Designing a minibinder for peptidyl-tRNA hydrolase

A tyrosine, with its broad ring and polar hydroxyl, stands on a helix at the binding site of the target, a eukaryotic peptidyl-tRNA hydrolase. The binder is a helical protein of 65 residues. Every structure and binding effect described here is a prediction, and nothing has been measured.

Target sequence: MNRLRAGILEECKLVLVVRTDLKMDKGKIAAQCSHATLACYKAMQKQNPSLLQHWERYGQTKVALKISTEEEMLALERRAKSAGLCARSILDAGRTQIAAGSRTVLGIGPGPVKLVDQITGHLKLL

Starting binder: SDEDDSEEVREFKRSIRRAIRYGTHLTPEQLNFRISDVRKTNLSDKDKKRMIDFLRKVIKKVRAQ

A model of the two together, with the target as the first chain:
Amino acid sequence: MNRLRAGILEECKLVLVVRTDLKMDKGKIAAQCSHATLACYKAMQKQNPSLLQHWERYGQTKVALKISTEEEMLALERRAKSAGLCARSILDAGRTQIAAGSRTVLGIGPGPVKLVDQITGHLKLL
Amino acid sequence: SDEDDSEEVREFKRSIRRAIRYGTHLTPEQLNFRISDVRKTNLSDKDKKRMIDFLRKVIKKVRAQ
Repeated sequence: MNRLRAGILEECKLVLVVRTDLKMDKGKIAAQCSHATLACYKAMQKQNPSLLQHWERYGQTKVALKISTEEEMLALERRAKSAGLCARSILDAGRTQIAAGSRTVLGIGPGPVKLVDQITGHLKLL
Repeated sequence: SDEDDSEEVREFKRSIRRAIRYGTHLTPEQLNFRISDVRKTNLSDKDKKRMIDFLRKVIKKVRAQ
């Protein structure tokens, strides 16, 4: 079993990567990040409940980052999954502001900060 | 004194300060889980005491908000 584990004191985080080129307003960003958080939470409940519990007990640290293209987002998702991290993209329903099916937010983790940083450490804060 | 902290203690304090800066909701309950985990490590008694003292200061600060 090659599931990710956190050390006894190891910090974990959930990263939310937001497409700023889509020009979503603050309320839309908040809703899409909420969808990504829940998607990652539900996936982790099945895939790695002990790591999820560790992150949750330590305060559920979340960090919002930004990128400007779908291509970058897809590359991040692939790299995160290759490293063994949970990653989930949110596709917008197309009700307001942006086209249906747009990838709005990528959730990565929760997982060990050092591993998550290998994937996302070069990105700027939202 | 922070000047005498081992690198392990210094990194631990940095990680907690970083979590606070990110706006993580660190409750006394969640910080007490960290205290329990510190006690379970194989770190020196000196390092454990310094980490626990630091966490208790954070708990006090959170409760004062």

That tyrosine is target Tyr58. The binder meets it with its second helix, and also reaches target Ile8, Leu9, Glu11 and Thr61, which lie in loops. Each variant mutates the incumbent, the best binder so far, and is compared with it.

1. What do F12L in the first helix and L26F in the following loop do together? Result: predicted affinity is much higher, and this variant becomes the incumbent. Binder Leu26 only grazes target Tyr58 and Gly59, whereas Phe26 rests against both. Leu12 gives up the contact Phe12 makes with target Leu9. A flat ring plausibly suits the exposed backbone at a glycine, but the two mutations share the credit.

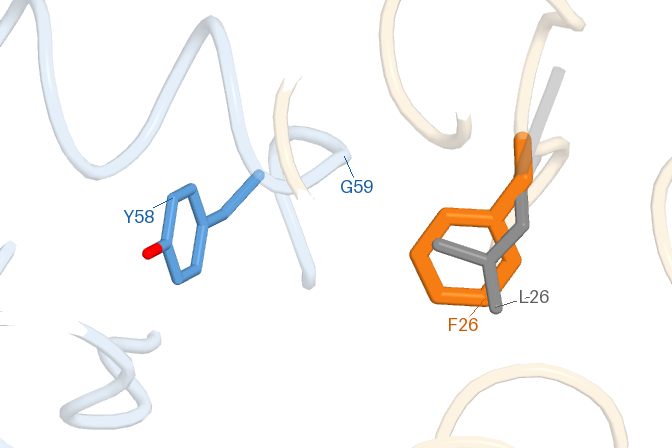
L26F beside target Tyr58 and Gly59, with the old side chain gray, the new one orange and target residues blue. In every panel, a dashed line is a polar contact in that particular model; the text goes by what most predictions agree on, which may be fewer bonds.

2. How does the binder fare with E11M in the first helix and D37T in the second? Result: predicted affinity is much lower. Binder Glu11 only brushes target Lys114, and Met11 finds no lasting partner. Thr37 touches target Ile8 and Leu9 but lacks the packing and hydrogen bond that Asp37 has with target Tyr58. That loss is a likely cause, though it is not isolated here.

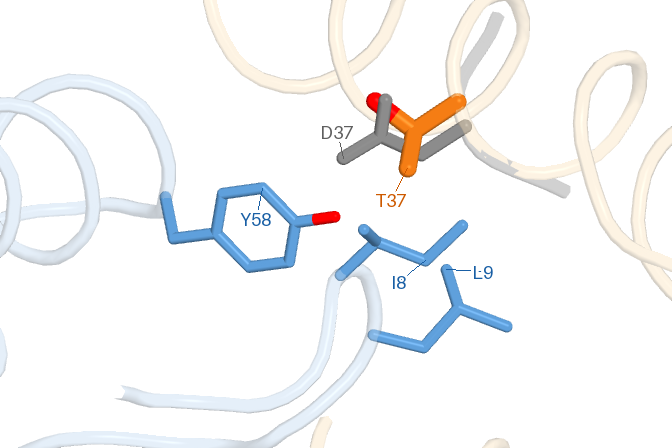
D37T with target Ile8, Leu9 and Tyr58.

3. Suppose F26L in the loop is paired with F33L in the second helix? Result: the pair gives much lower predicted affinity. Both binder rings lie against target Tyr58, while Leu26 scarcely reaches it and Leu33 keeps only target Arg57. Binder Gln30 also loses its hydrogen bond to the backbone of target Glu56. The smaller side chains seem to leave this helix poorly covered.

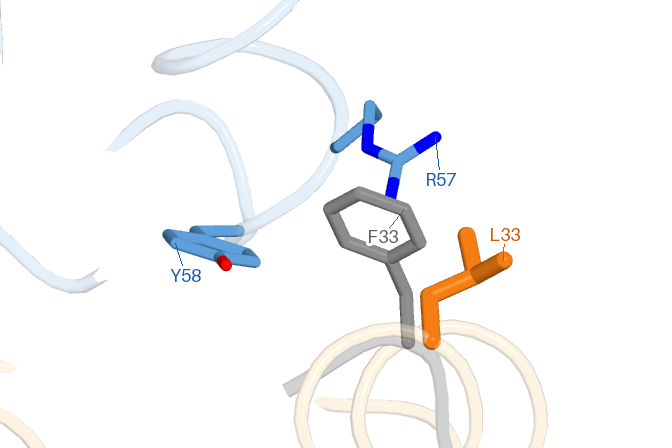
F33L with target Arg57 and Tyr58.

4. Does K60R, in the third helix, make a difference? Result: predicted affinity is about the same, and the incumbent stays. Neither side chain has a lasting contact with the target, and the positive charge is preserved.

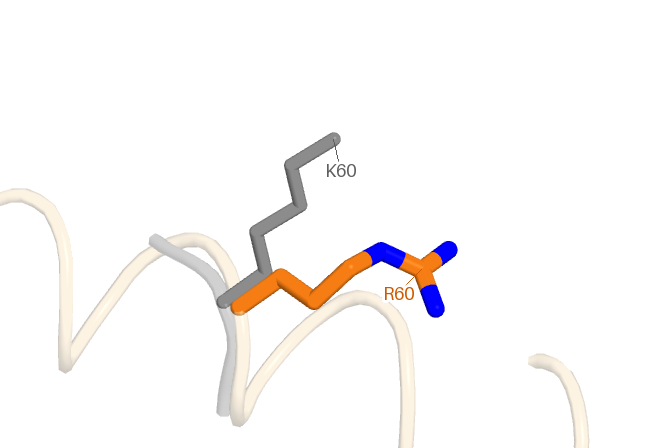
K60R, with no target residue near enough to draw.

5. What follows from A19H in the first helix? Result: predicted affinity is far lower. Binder Ala19 just grazes target Thr61, and His19 both presses against it and hydrogen-bonds to it. However, binder Thr24 loses its own bond to that threonine, Ser15 loses its packing with target Glu11, and Tyr22 leaves target Leu125. With these neighbors, the histidine appears to displace more than it adds.

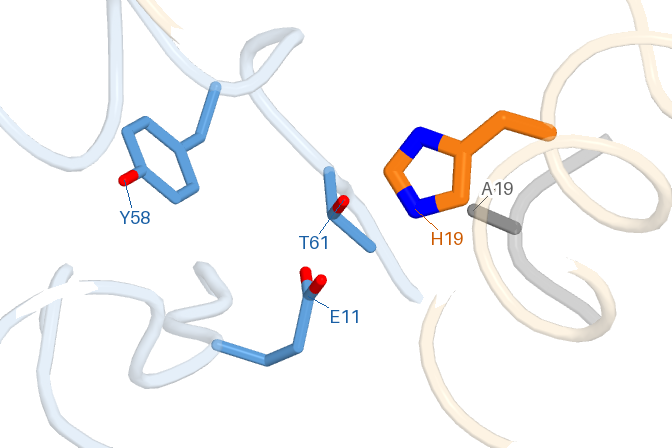
A19H with target Glu11, Tyr58 and Thr61.

6. What about F26Y in the loop with K40I in the second helix? Result: predicted affinity is much lower, and the variant cannot be placed reliably on the target. In the incumbent, Phe26 covers target Tyr58 and Gly59, and Lys40 leans on target Ile8. The added hydroxyl or the shorter, branched isoleucine may fit badly, but there are no dependable contacts to tell which.

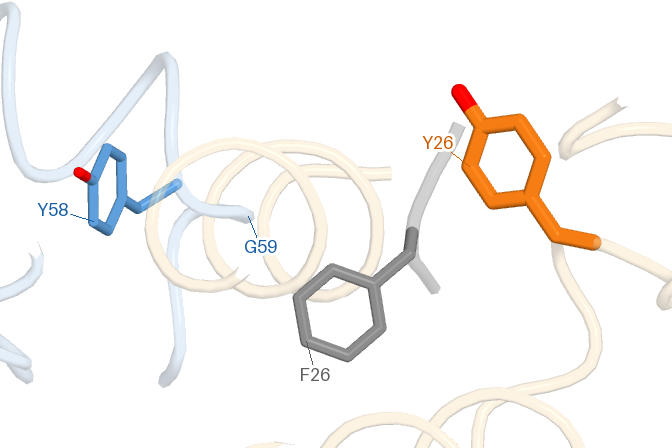
F26Y, laid onto the earlier design's pose, with target Tyr58 and Gly59.

7. How does S15R, in the first helix, compare? Result: predicted affinity is essentially unchanged, so the mutation is not kept. Binder Ser15 hydrogen-bonds to target Glu11, whereas Arg15 simply lies against it. Opposite charges are adjacent, yet no salt bridge forms.

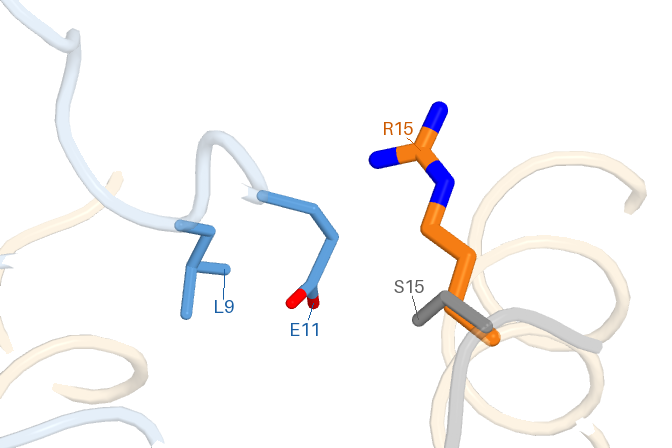
S15R with target Leu9 and Glu11.

8. What happens when the second helix takes Q30S and D37N? Result: the variant has much lower predicted affinity. Binder Ser30 is apparently too short to replace Gln30, which bonds to the backbone of target Glu56 and lies along target Arg57 and Gly59. Binder Phe26 loses its contacts too. Asn37 retains the hydrogen bond to target Tyr58 and adds one to the backbone of target Ile8, so the contacts point toward position 30, although the lost charge at 37 could also matter.

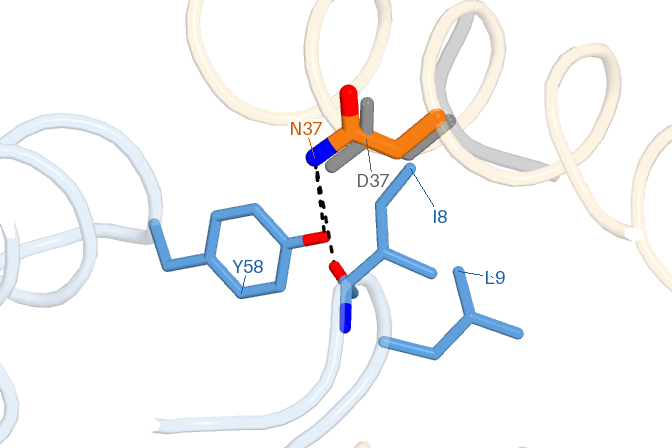
D37N with target Ile8, Leu9 and Tyr58.

9. What is the effect of T24N, in the loop after the first helix? Result: predicted affinity is higher, and the variant is the new incumbent. Binder Thr24 touches target Gly59 and hydrogen-bonds to target Thr61. Asn24 instead rests on that threonine and bonds to the backbone of target Lys62, in a strand. Its amide reaches farther than a threonine hydroxyl, and the backbone probably offers a well-fixed partner.

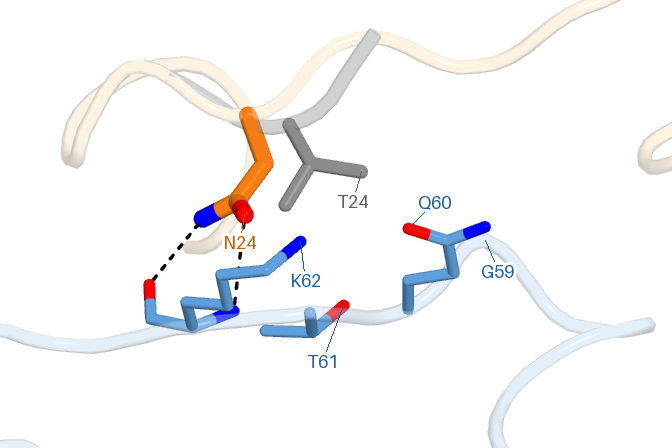
T24N with target Gly59, Gln60, Thr61 and Lys62.

10. What does F33L do by itself? Result: predicted affinity is lower. Binder Phe33 spans target Arg57 and Tyr58, but Leu33 reaches only the arginine. Binder Gln30 again loses its backbone bond, and a new salt bridge from binder Asp37 to target Arg57 does not compensate. The drop is smaller than in variant 3, which suggests that Phe26 contributes too, although the incumbents differ.

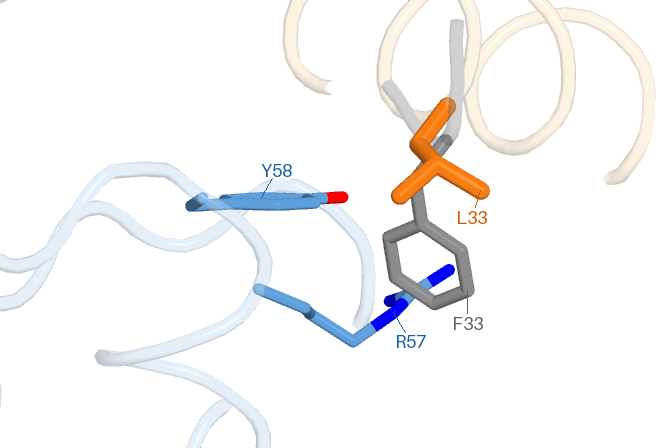
F33L with target Arg57 and Tyr58.

11. How do A19S in the first helix and F33E in the second fare? Result: together they give lower predicted affinity. Binder Ser19 gains a hydrogen bond to target Thr61, and Glu33 and Asp37 form salt bridges with target Arg57. Yet the contact of position 33 with target Tyr58 disappears, as does the backbone bond from binder Gln30. Exposed charge pairs seem a poor exchange for the ring, though the serine's share is unknown.

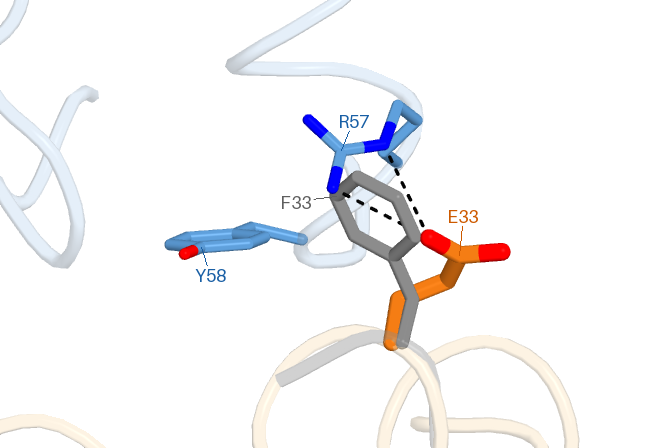
F33E with target Arg57 and Tyr58.

12. What comes of N24P in the loop and V38P in the second helix? Result: predicted affinity is far lower, and no trustworthy binding arrangement emerges. Proline cannot make the side-chain bond that binder Asn24 forms with the backbone of target Lys62. In place of binder Val38, which touches target Leu9, it may also distort the helix. Either mutation could be responsible.

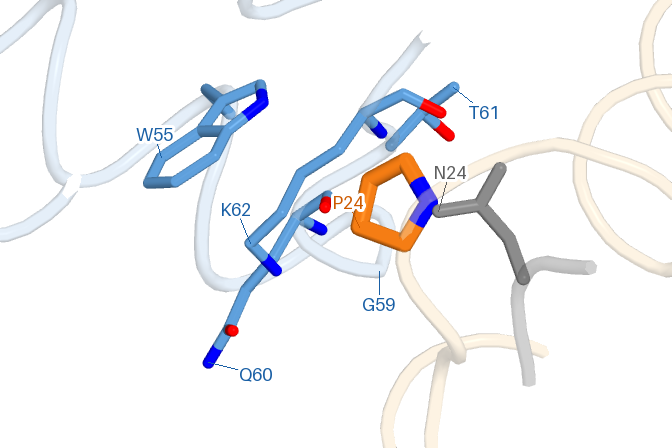
N24P, laid onto the earlier design's pose, with target Gly59, Gln60, Thr61 and Lys62.

13. What if S15G and A19H, one turn apart in the first helix, are combined? Result: predicted affinity is higher, and both mutations join the incumbent. Binder Gly15 gives up the serine's hydrogen bond to target Glu11, while His19 lies against target Gly59 and Thr61 and bonds to the latter. Binder Leu12 and Asp37 gain contact with target Leu9, though Phe26 leaves target Tyr58. Glycine may make room that the histidine lacks in variant 5. Position 24 also now holds asparagine, which bonds elsewhere, so the reversal cannot be assigned to glycine alone.

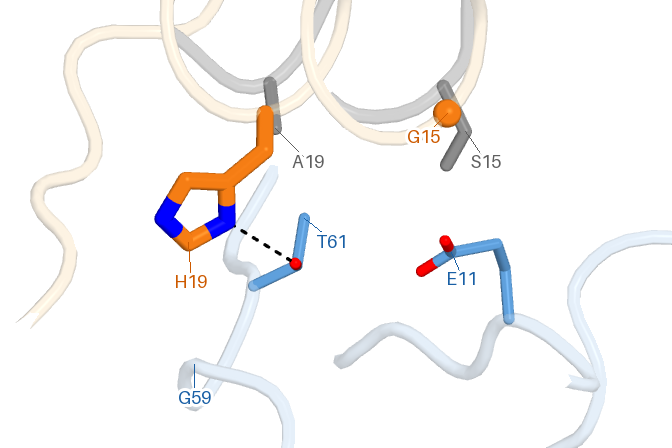
A19H and S15G with target Glu11, Gly59 and Thr61.

14. How does the second helix respond to D37L? Result: predicted affinity is much lower. Like Asp37, binder Leu37 touches target Ile8, Leu9 and Tyr58, but it cannot hydrogen-bond to the tyrosine. Binder Arg34 also loses its salt bridge with target Glu11, which pairs with binder Arg18 instead. Despite its greasy neighbors, position 37 appears to need a polar group.

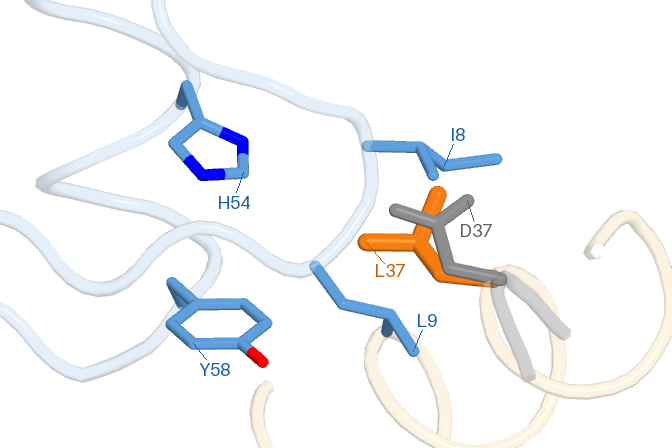
D37L with target Ile8, Leu9, His54 and Tyr58.

15. What do E11Q and H19N do in the first helix? Result: this pair has far lower predicted affinity. Binder Asn19 still touches target Thr61, but loses the histidine's hydrogen bond there and its contact with target Gly59. Gln11 loses only a faint contact with target Lys114. Position 19 is the likelier cause, although both variants that remove the charge at binder position 11 fare badly, each with a second mutation.

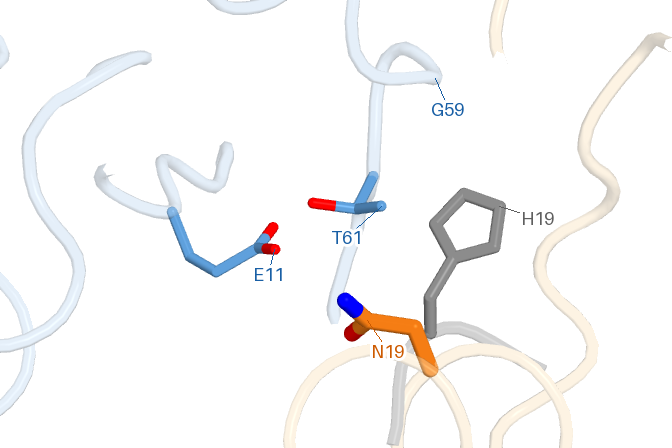
H19N with target Glu11, Gly59 and Thr61.

16. What is the outcome of G15Y, also in the first helix? Result: predicted affinity is much lower. Where glycine hardly meets the target, binder Tyr15 lies against target Glu11 and Thr61 and bonds to both that threonine and the backbone of target Cys12. Meanwhile binder His19 loses its hydrogen bond and its contact with target Gly59, and Leu12 leaves target Leu9. Since arginine is tolerated here beside Ala19, the trouble may be crowding of the histidine.

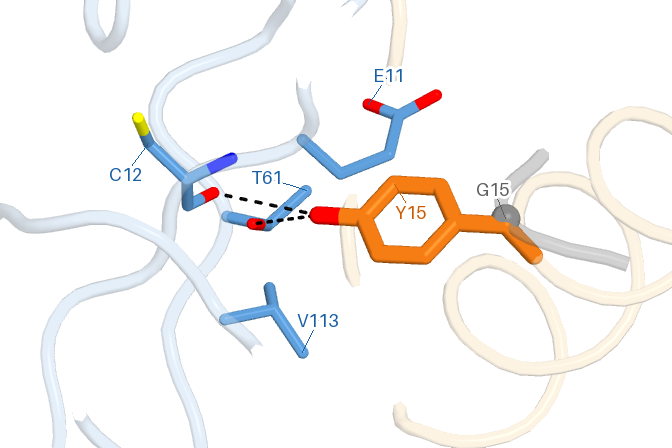
G15Y with target Glu11, Cys12, Thr61 and Val113.

17. How about R21K in the first helix with D37W in the second? Result: predicted affinity is far lower. Neither side chain at binder position 21 engages the target steadily. Binder Trp37 reaches target Glu10 and His54 and still touches target Tyr58, but loses the hydrogen bond and the contacts with target Ile8 and Leu9. Binder Val38 loses that leucine too. The indole is probably too bulky for the aspartate's place.

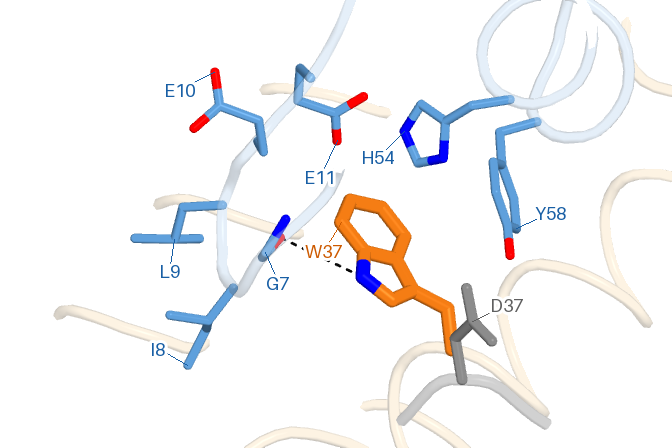
D37W with target Ile8, Leu9, Glu10, His54 and Tyr58.

18. What is the effect of P28V in the second helix and K46E in the third? Result: predicted affinity is about level, and the incumbent stands. Neither position holds a contact with the target before or after, which may be why even a charge reversal passes unnoticed.

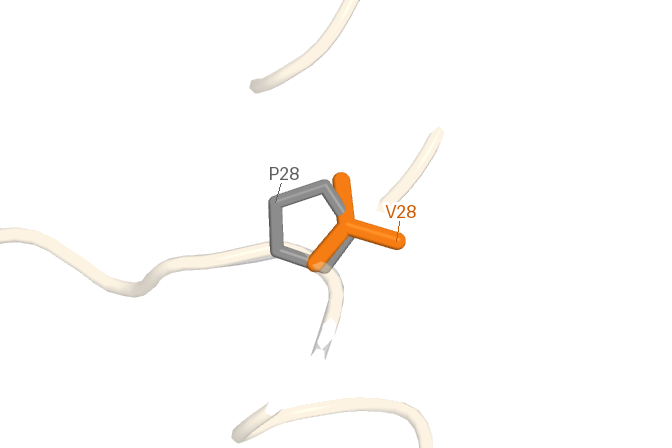
P28V, with no target residue near enough to draw.

19. What does R34A do in the second helix? Result: predicted affinity is much lower, and the variant has no reliable placement on the target. Binder Arg34 forms a salt bridge with target Glu11, lies along target Tyr58 and bonds to that tyrosine's backbone. Alanine has neither the reach nor the charge to do this, so the arginine appears to anchor the interface.

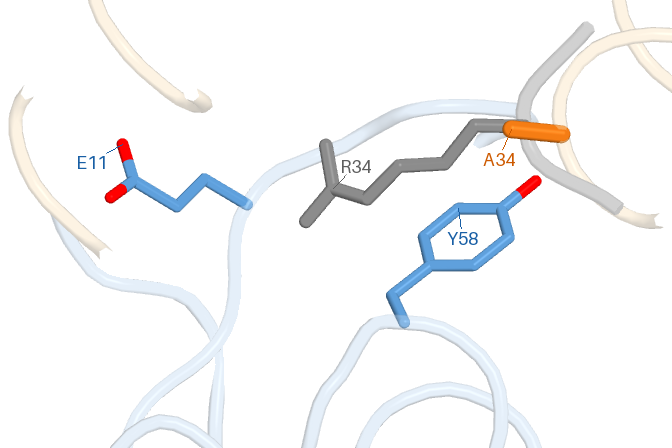
R34A with target Glu11 and Tyr58.

The best design is variant 13, carrying F12L, S15G, A19H, T24N and L26F. Its predicted affinity is much higher than that of the starting binder, and its interface is modelled with confidence.

Final binder: SDEDDSEEVRELKRGIRRHIRYGNHFTPEQLNFRISDVRKTNLSDKDKKRMIDFLRKVIKKVRAQ

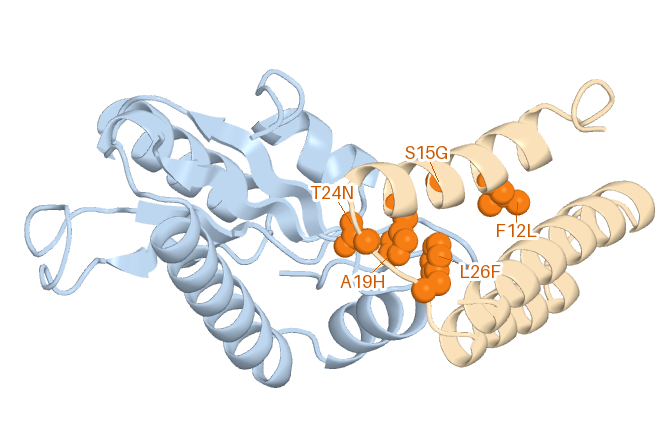
The final complex, with the target pale blue, the binder pale orange and side chains that differ from the start as orange spheres.

The predictions favor a binder that surrounds target Tyr58 with complementary chemistry: an aromatic ring at binder position 33, an arginine at 34 that also reaches target Glu11, and an aspartate at 37 to hydrogen-bond to the tyrosine. Around target Gly59, they favor Phe26 and the long amide of Gln30, though both are only changed alongside other mutations. Near target Thr61, they favor Asn24 bonding to the strand backbone, and His19 when accompanied by Gly15 and Asn24. Binder Leu12, Val38, Lys40 and Thr41 cover target Ile8 and Leu9, and Tyr22 meets target Val63 and Leu125, but their individual worth is untested.

The predictions argue against shortening Arg34, giving up the ring at 33, placing hydrophobic side chains at 37, crowding His19 or introducing the two prolines at 24 and 38. The mutations tried at 28, 46 and 60, away from the target, make little difference. A new hydrogen bond or salt bridge tends to bring no predicted gain when it unseats the contacts around it.